The target is RNA 2',3'-cyclic phosphodiesterase from Aquifex aeolicus.

Target sequence: MKVVRAFVGFFTSKSINEVAERIKKEVDLKIMGKWVEPQNVHMTLQFLGDITEAQAIEVIKNLQEISKKNIPFRIKYKGLGVFPDVKRPRVLWIGVSEGANKLTNLAKEVARLNAKKGIIPKNSKNFVPHVTICRIKSYDRKTLNELLRKYRTVEFGEDEVNKIALISSTLTSVGPIYTVVEEFYLGG

Starting nanobody, numbered sequentially along the chain: QVQLVESGGGMVQPGGSLRLSCAASGFTFSYYDMSWVRRAPGKGPEWVSTISGSGDETYYADSVKGRFTISRDNAKNTLYLQMNSLKPEDTALYYCARDLGEYGWGTEFDYWGQGTQVTVSS

A model of the two together, with the target as the first chain:
């Protein structure tokens, strides 16, 4: 049975696509890793992992239902953070201020409907709205701490969340290739 | 069904070496980062090391840097931990864990093995 690696989410607009490149230049090799290319900058609402074609069909049906019940809303991008924590920074990300609750509710709705079809990993606890900009390989601790402090209250831009998609990914030697399997505009 | 089965533990003298293995099944192994996590007697879990899905990025806790080497063989669906210069404080139950990375939203690992015991004593 064929499976694909997939997630539910959306690609970000131009408002923050340049942020990864600007931060990369600012830290000047003091934080090294896989910096996300502008065309790949995205918000994940639910990571699905490996799903079958039958499961993908069920997810698509759920996303269509969800899109009819939700209207577009604004989000504002603010601050930088790391996962899992500042002592072990593996992922550098941009946070969300305005609209974070609406994103959280949308992610919960996606997870709830998919769970009814048996399509949910055990790890669906607390959603943290974020946009990954670097998968860190090495870093200077002073540089990272100063970066996080400097950007704590900085607003990078905003976006209108007006669609949700099922996106598959294929890992290649030069990075992931993302394919939109199906997308739905909010509001019907 | 996701399964992770660790092996290679045992008793060793300080300064000795062990190689742990973790056999993975039930998922596309190369899609996932993998981690070793240990639990010493009376303590909570302590992250030890992580390797990316492709194997080209590795990460280590400060307490094991220079002594432990994580590796993977994606053709055999197997994760490894080479442990050199072992110390009594390395005594723990060692778990293989599937790592969610950026997709865990603060929950790092979604599946764990049963663990393999490493005891370092003179």
């Amino acid at each position: 049975m064929k499976v694909v690696r997939a997630f539910v989410g959306f690609f970000t607009s131009k408002s923050i696509n340049e942020v990864a490149e600007r931060i990369k230049k600012e830290v000047d090799l003091k934080i090294m890793g896989k910096w996300v290319e502008p065309q790949n900058v995205h918000m994940t609402l639910q990571f699905l992992g490996d799903i079958t074609e039958a499961q993908a069909i069920e997810v698509i049906k759920n996303l269509q239902e969800i899109s009819k019940k939700n209207i577009p809303f604004r989000i504002k991008y603010k601050g930088l953070g790391v996962f899992p924590d500042v002592k072990r920074p593996r992922v550098l990300w941009i946070g969300v201020s305005e609209g974070a609750n609406k994103l959280t509710n949308l992610a919960k709705e996606v997870a709830r409907l998919n769970a009814k079809k048996g399509i949910i990993p055990k790890n669906s606890k607390n959603f943290v709205p974020h946009v990954t900009i670097c998968r860190i390989k090495s870093y200077d601790r002073k540089t990272l701490n100063e970066l996080l402090r400097k950007y704590r209250t900085v607003e990078f831009g905003e976006d209108e969340v007006n669609k949700i998609a099922l996106i598959s990914s294929t890992l290649t030697s030069v990075g992931p290739i993302y394919t939109v399997v199906e997308e739905f505009y909010l509001g019907g | 069904q996701v399964q992770l089965v660790e092996s290679g533990g045992g008793m060793v003298q300080p300064g000795g070496s062990l190689r742990l293995s973790c056999a993975a099944s039930g998922f596309t192994f190369s899609y996932y980062d993998m981690s070793w996590v240990r639990r010493a007697p009376g303590k909570g879990p302590e992250w030890v090391s992580t390797i990316s899905g492709s194997g080209d990025e590795t990460y280590y806790a400060d307490s094991v840097k220079g002594r432990f080497t994580i590796s993977r063989d994606n053709a055999k669906n197997t994760l490894y931990l080479q442990m050199n210069s072992l110390k009594p404080e390395d005594t723990a139950l060692y778990y293989c864990a599937r790592d969610l990375g950026e997709y865990g939203w603060g929950t790092e690992f979604d599946y764990w093995g049963q663990g393999t015991q490493v005891t370092v004593s003179s």

The structures and binding effects here may be plausible, but all are computed rather than measured.

The first candidate carries Y31→E in CDR1, plus W105→Q and T107→S in CDR3. In the starting design, our baseline, Y31 rests against target R5 and D50, W105 lies along target N126, F127, V128 and H130, and T107 grazes target K125. The variant is predicted to perform on par with the baseline, so the mutations are dropped. Q105 hydrogen-bonds to the target's V128 backbone and S107 meets its S124, but E31 puts a negative charge beside target D50. Gains and losses may cancel.

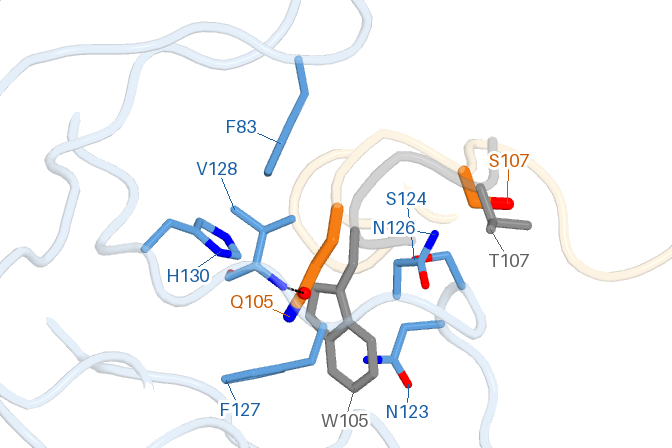
W105→Q and T107→S near target S124, F127, V128 and H130, with old side chains gray, new ones orange and target residues blue. Each close-up shows one of several predicted models, with close polar atoms joined by dashes; the description keeps to bonds found in a majority of the models.

Next come F27→R in CDR1, and S52→D and G53→S in CDR2. F27 brushes target D50, while the other two make no lasting contact. The modelled result is no change from the baseline, which stays. R27 hydrogen-bonds to the backbone of target M1, and D52 and S53 only skim target K137 and L171. These contacts are probably too peripheral to matter.

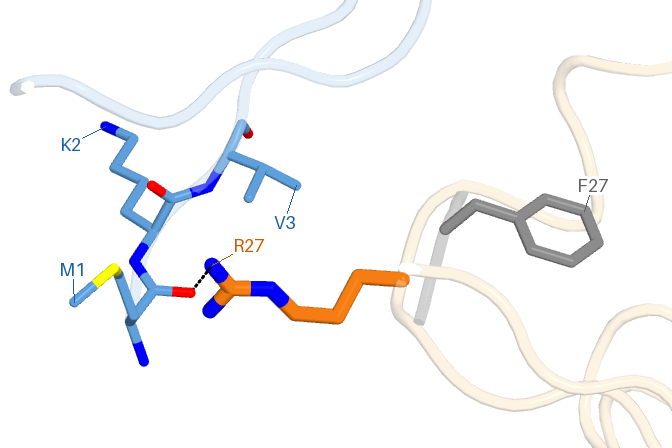
F27→R near target M1, K2 and V3, with the old binder overlaid on the new pose.

G101→A changes a CDR3 glycine that lightly touches target R90. In the prediction, this candidate far outperforms the baseline and replaces it. The added methyl group sits against target P84, and elsewhere binder Y32 gains contact with target G49, T50 with target R90, and Y103 with target R5. Alanine probably fills a small gap beside the proline ring, and may also steady the loop, since it allows fewer backbone shapes than glycine.

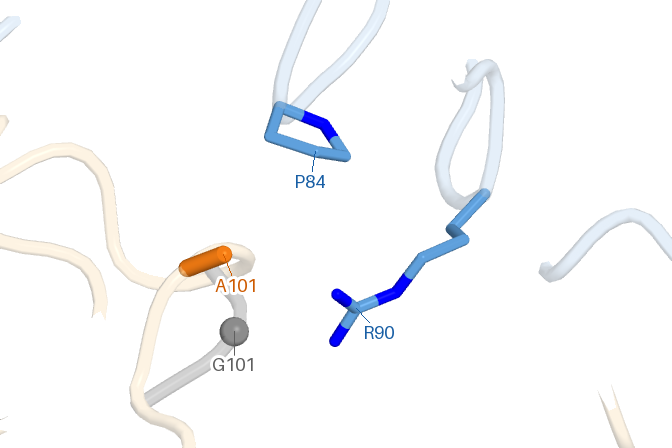
G101→A beside target P84 and R90, with the old binder overlaid on the new pose.

The next candidate pairs T28→R in CDR1 with E102→H in CDR3. T28 hydrogen-bonds to target D50, while E102 forms a salt bridge with target R135 and a backbone hydrogen bond to target H130. When you put both into the binder, predicted affinity falls sharply, and neither is kept. R28 makes a salt bridge with target D50, and H102 touches target V91 and T132 and hydrogen-bonds to R135. However, the charge pairing with R135 is gone, as is the one between binder E57 and target K34. Removing an acid and adding a base may suit this positive surface poorly, though neither mutation is tested alone.

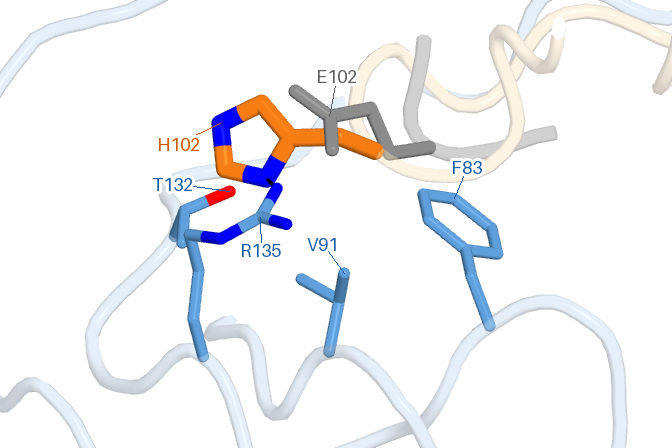
E102→H among target F83, V91, T132 and R135.

In CDR2, G53→S is combined with E57→Y. G53 has no stable partner, and E57 forms a salt bridge with target K34. After these mutations, the binder is expected to bind tighter, and it becomes the baseline. Y57 hydrogen-bonds to the target's K34 backbone and lies against its R135, I136 and K137, although binder D56 loses its own salt bridge to K34. S53 merely grazes target L171. The broad tyrosine ring therefore seems the likelier contributor, but the pair does not separate the two effects.

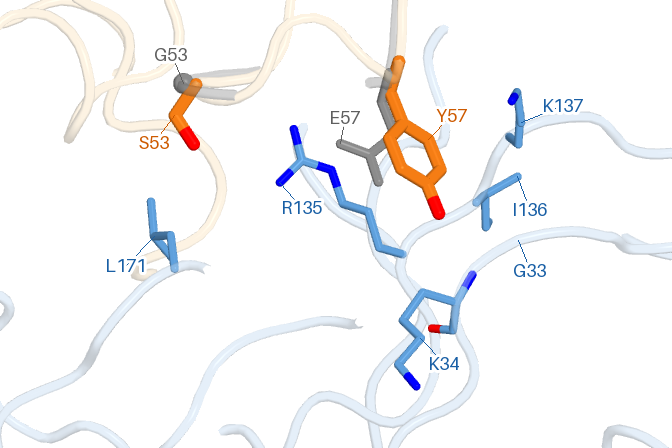
E57→Y and G53→S with target K34, R135, I136, K137 and L171.

Another candidate combines S53→P and D56→E in CDR2 with L100→M and E108→D in CDR3. S53 and D56 skim target L171 and K137, L100 leans on target F47, and E108 pairs with target R88. Against the target, its computed performance matches the baseline, so it is set aside. P53 settles against target L171, while M100 and D108 keep their predecessors' partners. Binder D33 loses its salt bridge to target R90, perhaps offsetting the added packing.

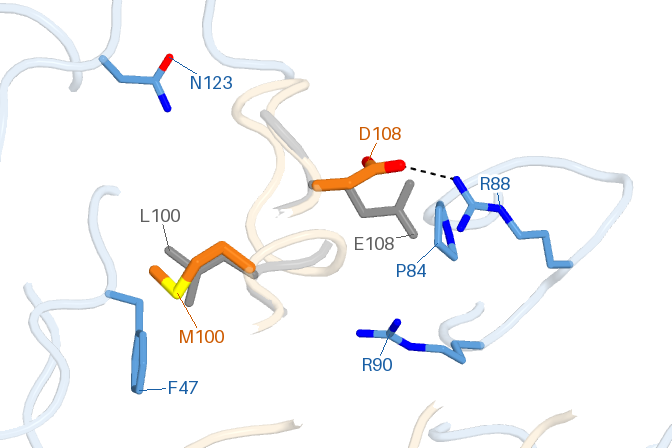
E108→D and L100→M with target F47, P84, R88, R90 and N123.

D56→E returns alongside F109→Y and Y111→H in CDR3. D56 brushes target K137, and neither aromatic residue has a steady hold on the target. The prediction shows no real change, and the baseline stands. E56 and Y109 only just reach target K137 and R88, respectively, and H111 remains unengaged. These side chains probably sit too far out to contribute much.

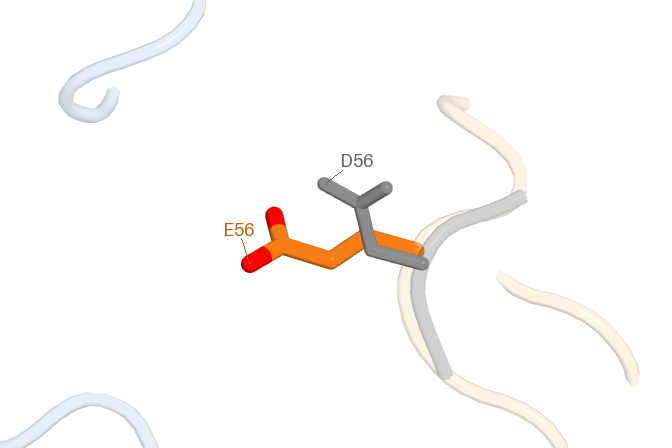
D56→E, with no target residue close enough to be drawn.

W105→V is tried alone. In the current baseline, this CDR3 tryptophan hydrogen-bonds to the target's L45 backbone and nestles among its A107, K108, A111, S124 and F127. The modelled binder performs like the baseline, and tryptophan stays. V105 touches target K122 and makes a main-chain hydrogen bond with target S124, while binder E102 gains a salt bridge to target R5. The loop seems able to find substitute contacts, so even a well-packed residue can be replaceable.

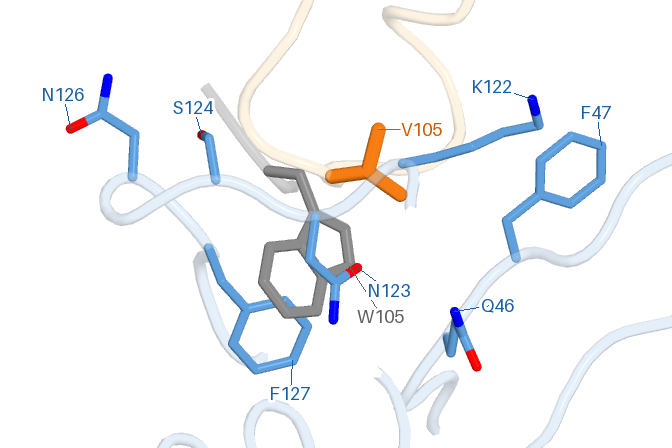
W105→V near target F47, K122, N123, S124 and F127.

The next set is S52→D, S53→P, D56→E and F109→Y. The three CDR2 residues lightly touch target R135, L171 and K137, in that order, while F109 has no regular contact. With these in the binder, predicted affinity holds, and the baseline is unchanged. E56 now forms a salt bridge with target K137, but the other three make only glancing contact. A charge pair at the rim may earn little because water already solvates both partners well.

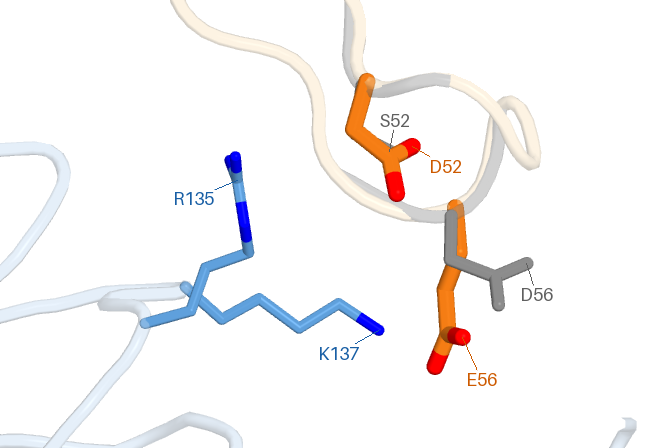
D56→E and S52→D beside target R135 and K137.

S52→D is then paired with E108→D. S52 grazes target R135, and E108 forms a salt bridge with target R88. Afterward, the binder is expected to bind as before, so neither mutation is adopted. D52 remains at the fringe of R135, and the shorter D108 still reaches R88. Position 108 apparently tolerates either acid.

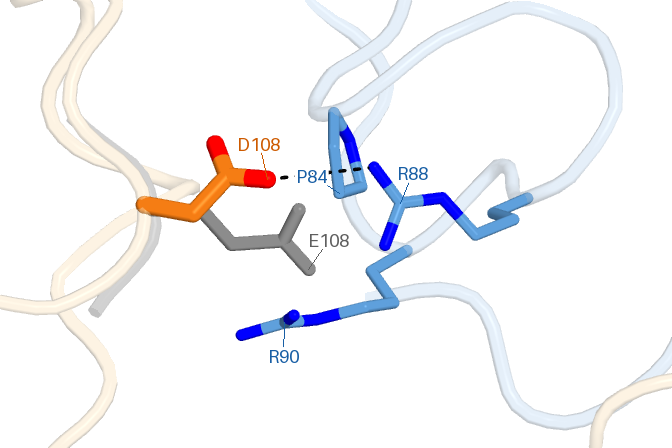
E108→D with target P84, R88 and R90.

Another combination brings together S52→D, S53→P and L100→M. The serines skim target R135 and L171, and L100 rests on target F47. This variant is predicted to perform slightly better than the baseline and takes its place. P53 sits against target L171, M100 keeps the F47 contact, D52 still hardly reaches R135, and binder E102 gains contact with target V91. Snugger packing may help, but each mutation has also appeared in neutral candidates, and the contacts do not explain this combination's edge.

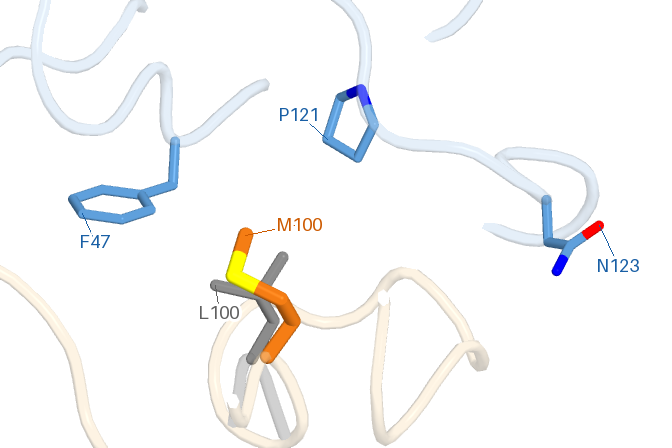
L100→M near target F47, P121 and N123.

T50→Q in CDR2 comes with W105→F in CDR3. T50 touches and hydrogen-bonds to target R90, while W105 holds the target's L45 backbone and the patch around its A107, K108 and A111. The computed result is a large regression from the baseline, and both are discarded. Q50 keeps the R90 contacts and F105 meets target T44, N123, F127 and H130, but the binder shifts and its T28 loses hold of target D50. That shift may explain the drop. Since valine is tolerated at 105, losing tryptophan is unlikely to be the whole cause; the longer Q50, phenylalanine's own fit, or both could be responsible.

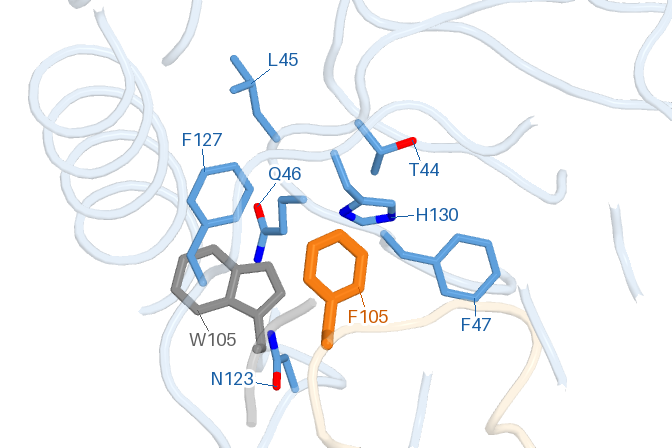
W105→F among target T44, L45, N123, F127 and H130.

S30→Q, P53→L and M100→F alter one position in each CDR. S30 brushes target L171, P53 rests against it, and M100 contacts target F47. In the prediction, this candidate performs like the baseline, which is retained. Q30 and L53 meet L171 much as before, while F100 largely lets go of F47. New contacts elsewhere, including binder Y31 with target L171, may compensate.

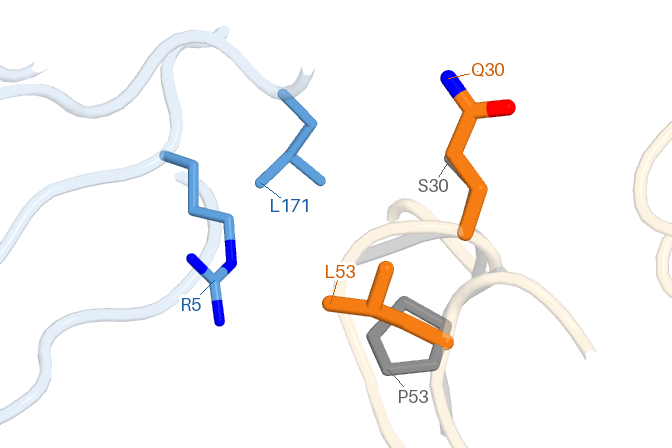
P53→L and S30→Q near target R5 and L171.

P53→S is tried with E108→D, changing the proline against target L171 and the acid paired with target R88. When you make both mutations, predicted affinity holds, and the baseline stays. S53 loses the L171 contact while D108 preserves the salt bridge, suggesting that packing at position 53 adds little.

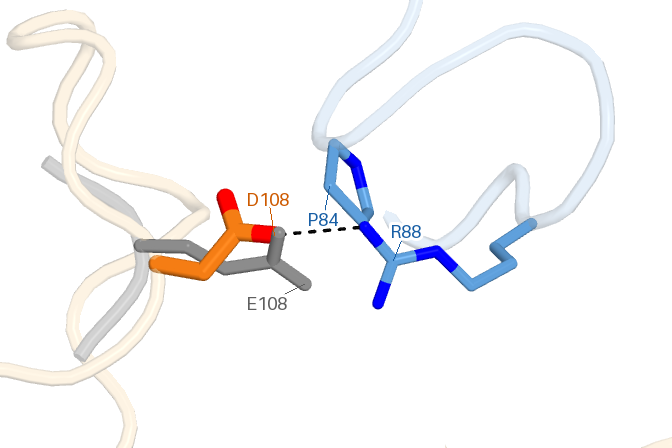
E108→D beside target P84 and R88.

The best design overall carries S52→D, G53→P, E57→Y, L100→M and G101→A. It is predicted to bind far better than the starting nanobody, with a confidently modelled interface.

Final sequence: QVQLVESGGGMVQPGGSLRLSCAASGFTFSYYDMSWVRRAPGKGPEWVSTIDPSGDYTYYADSVKGRFTISRDNAKNTLYLQMNSLKPEDTALYYCARDMAEYGWGTEFDYWGQGTQVTVSS

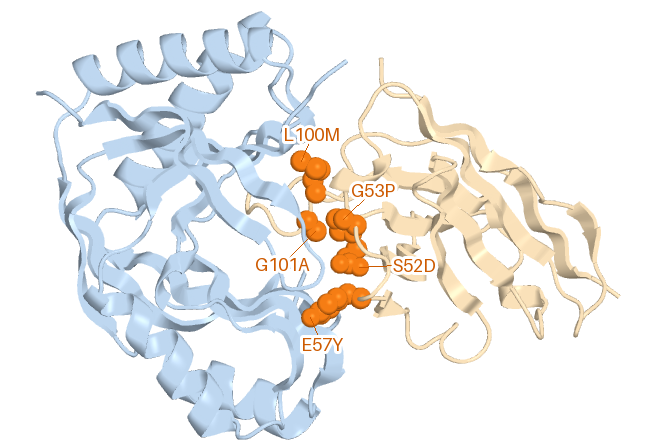
The whole final complex, with the target pale blue, the binder pale orange and side chains that differ from the start as orange spheres.

The predictions favor a binder that meets this target's arginines with acids: D33 and D99 at target R90, D33 and E102 at target R135, and either acid at 108 for target R88. Binder T28, Y31 and Y32 gather around target D50, while Y32, Y103 and a methionine or leucine at 100 cover target F47. Several of these positions are never varied, so their roles rest on modelled contacts alone.

The clearest predicted preference is alanine over glycine at binder position 101, against target P84. Tyrosine at 57, along target R135 to K137, also looks favorable, whereas binder positions 52, 53 and 56 are forgiving. The predictions argue against T28→R with E102→H, which makes the binder more positive, and T50→Q with W105→F, which moves it on the target. They favor keeping the central acids and the hydrogen bonds to target D50, then adding close packing around them.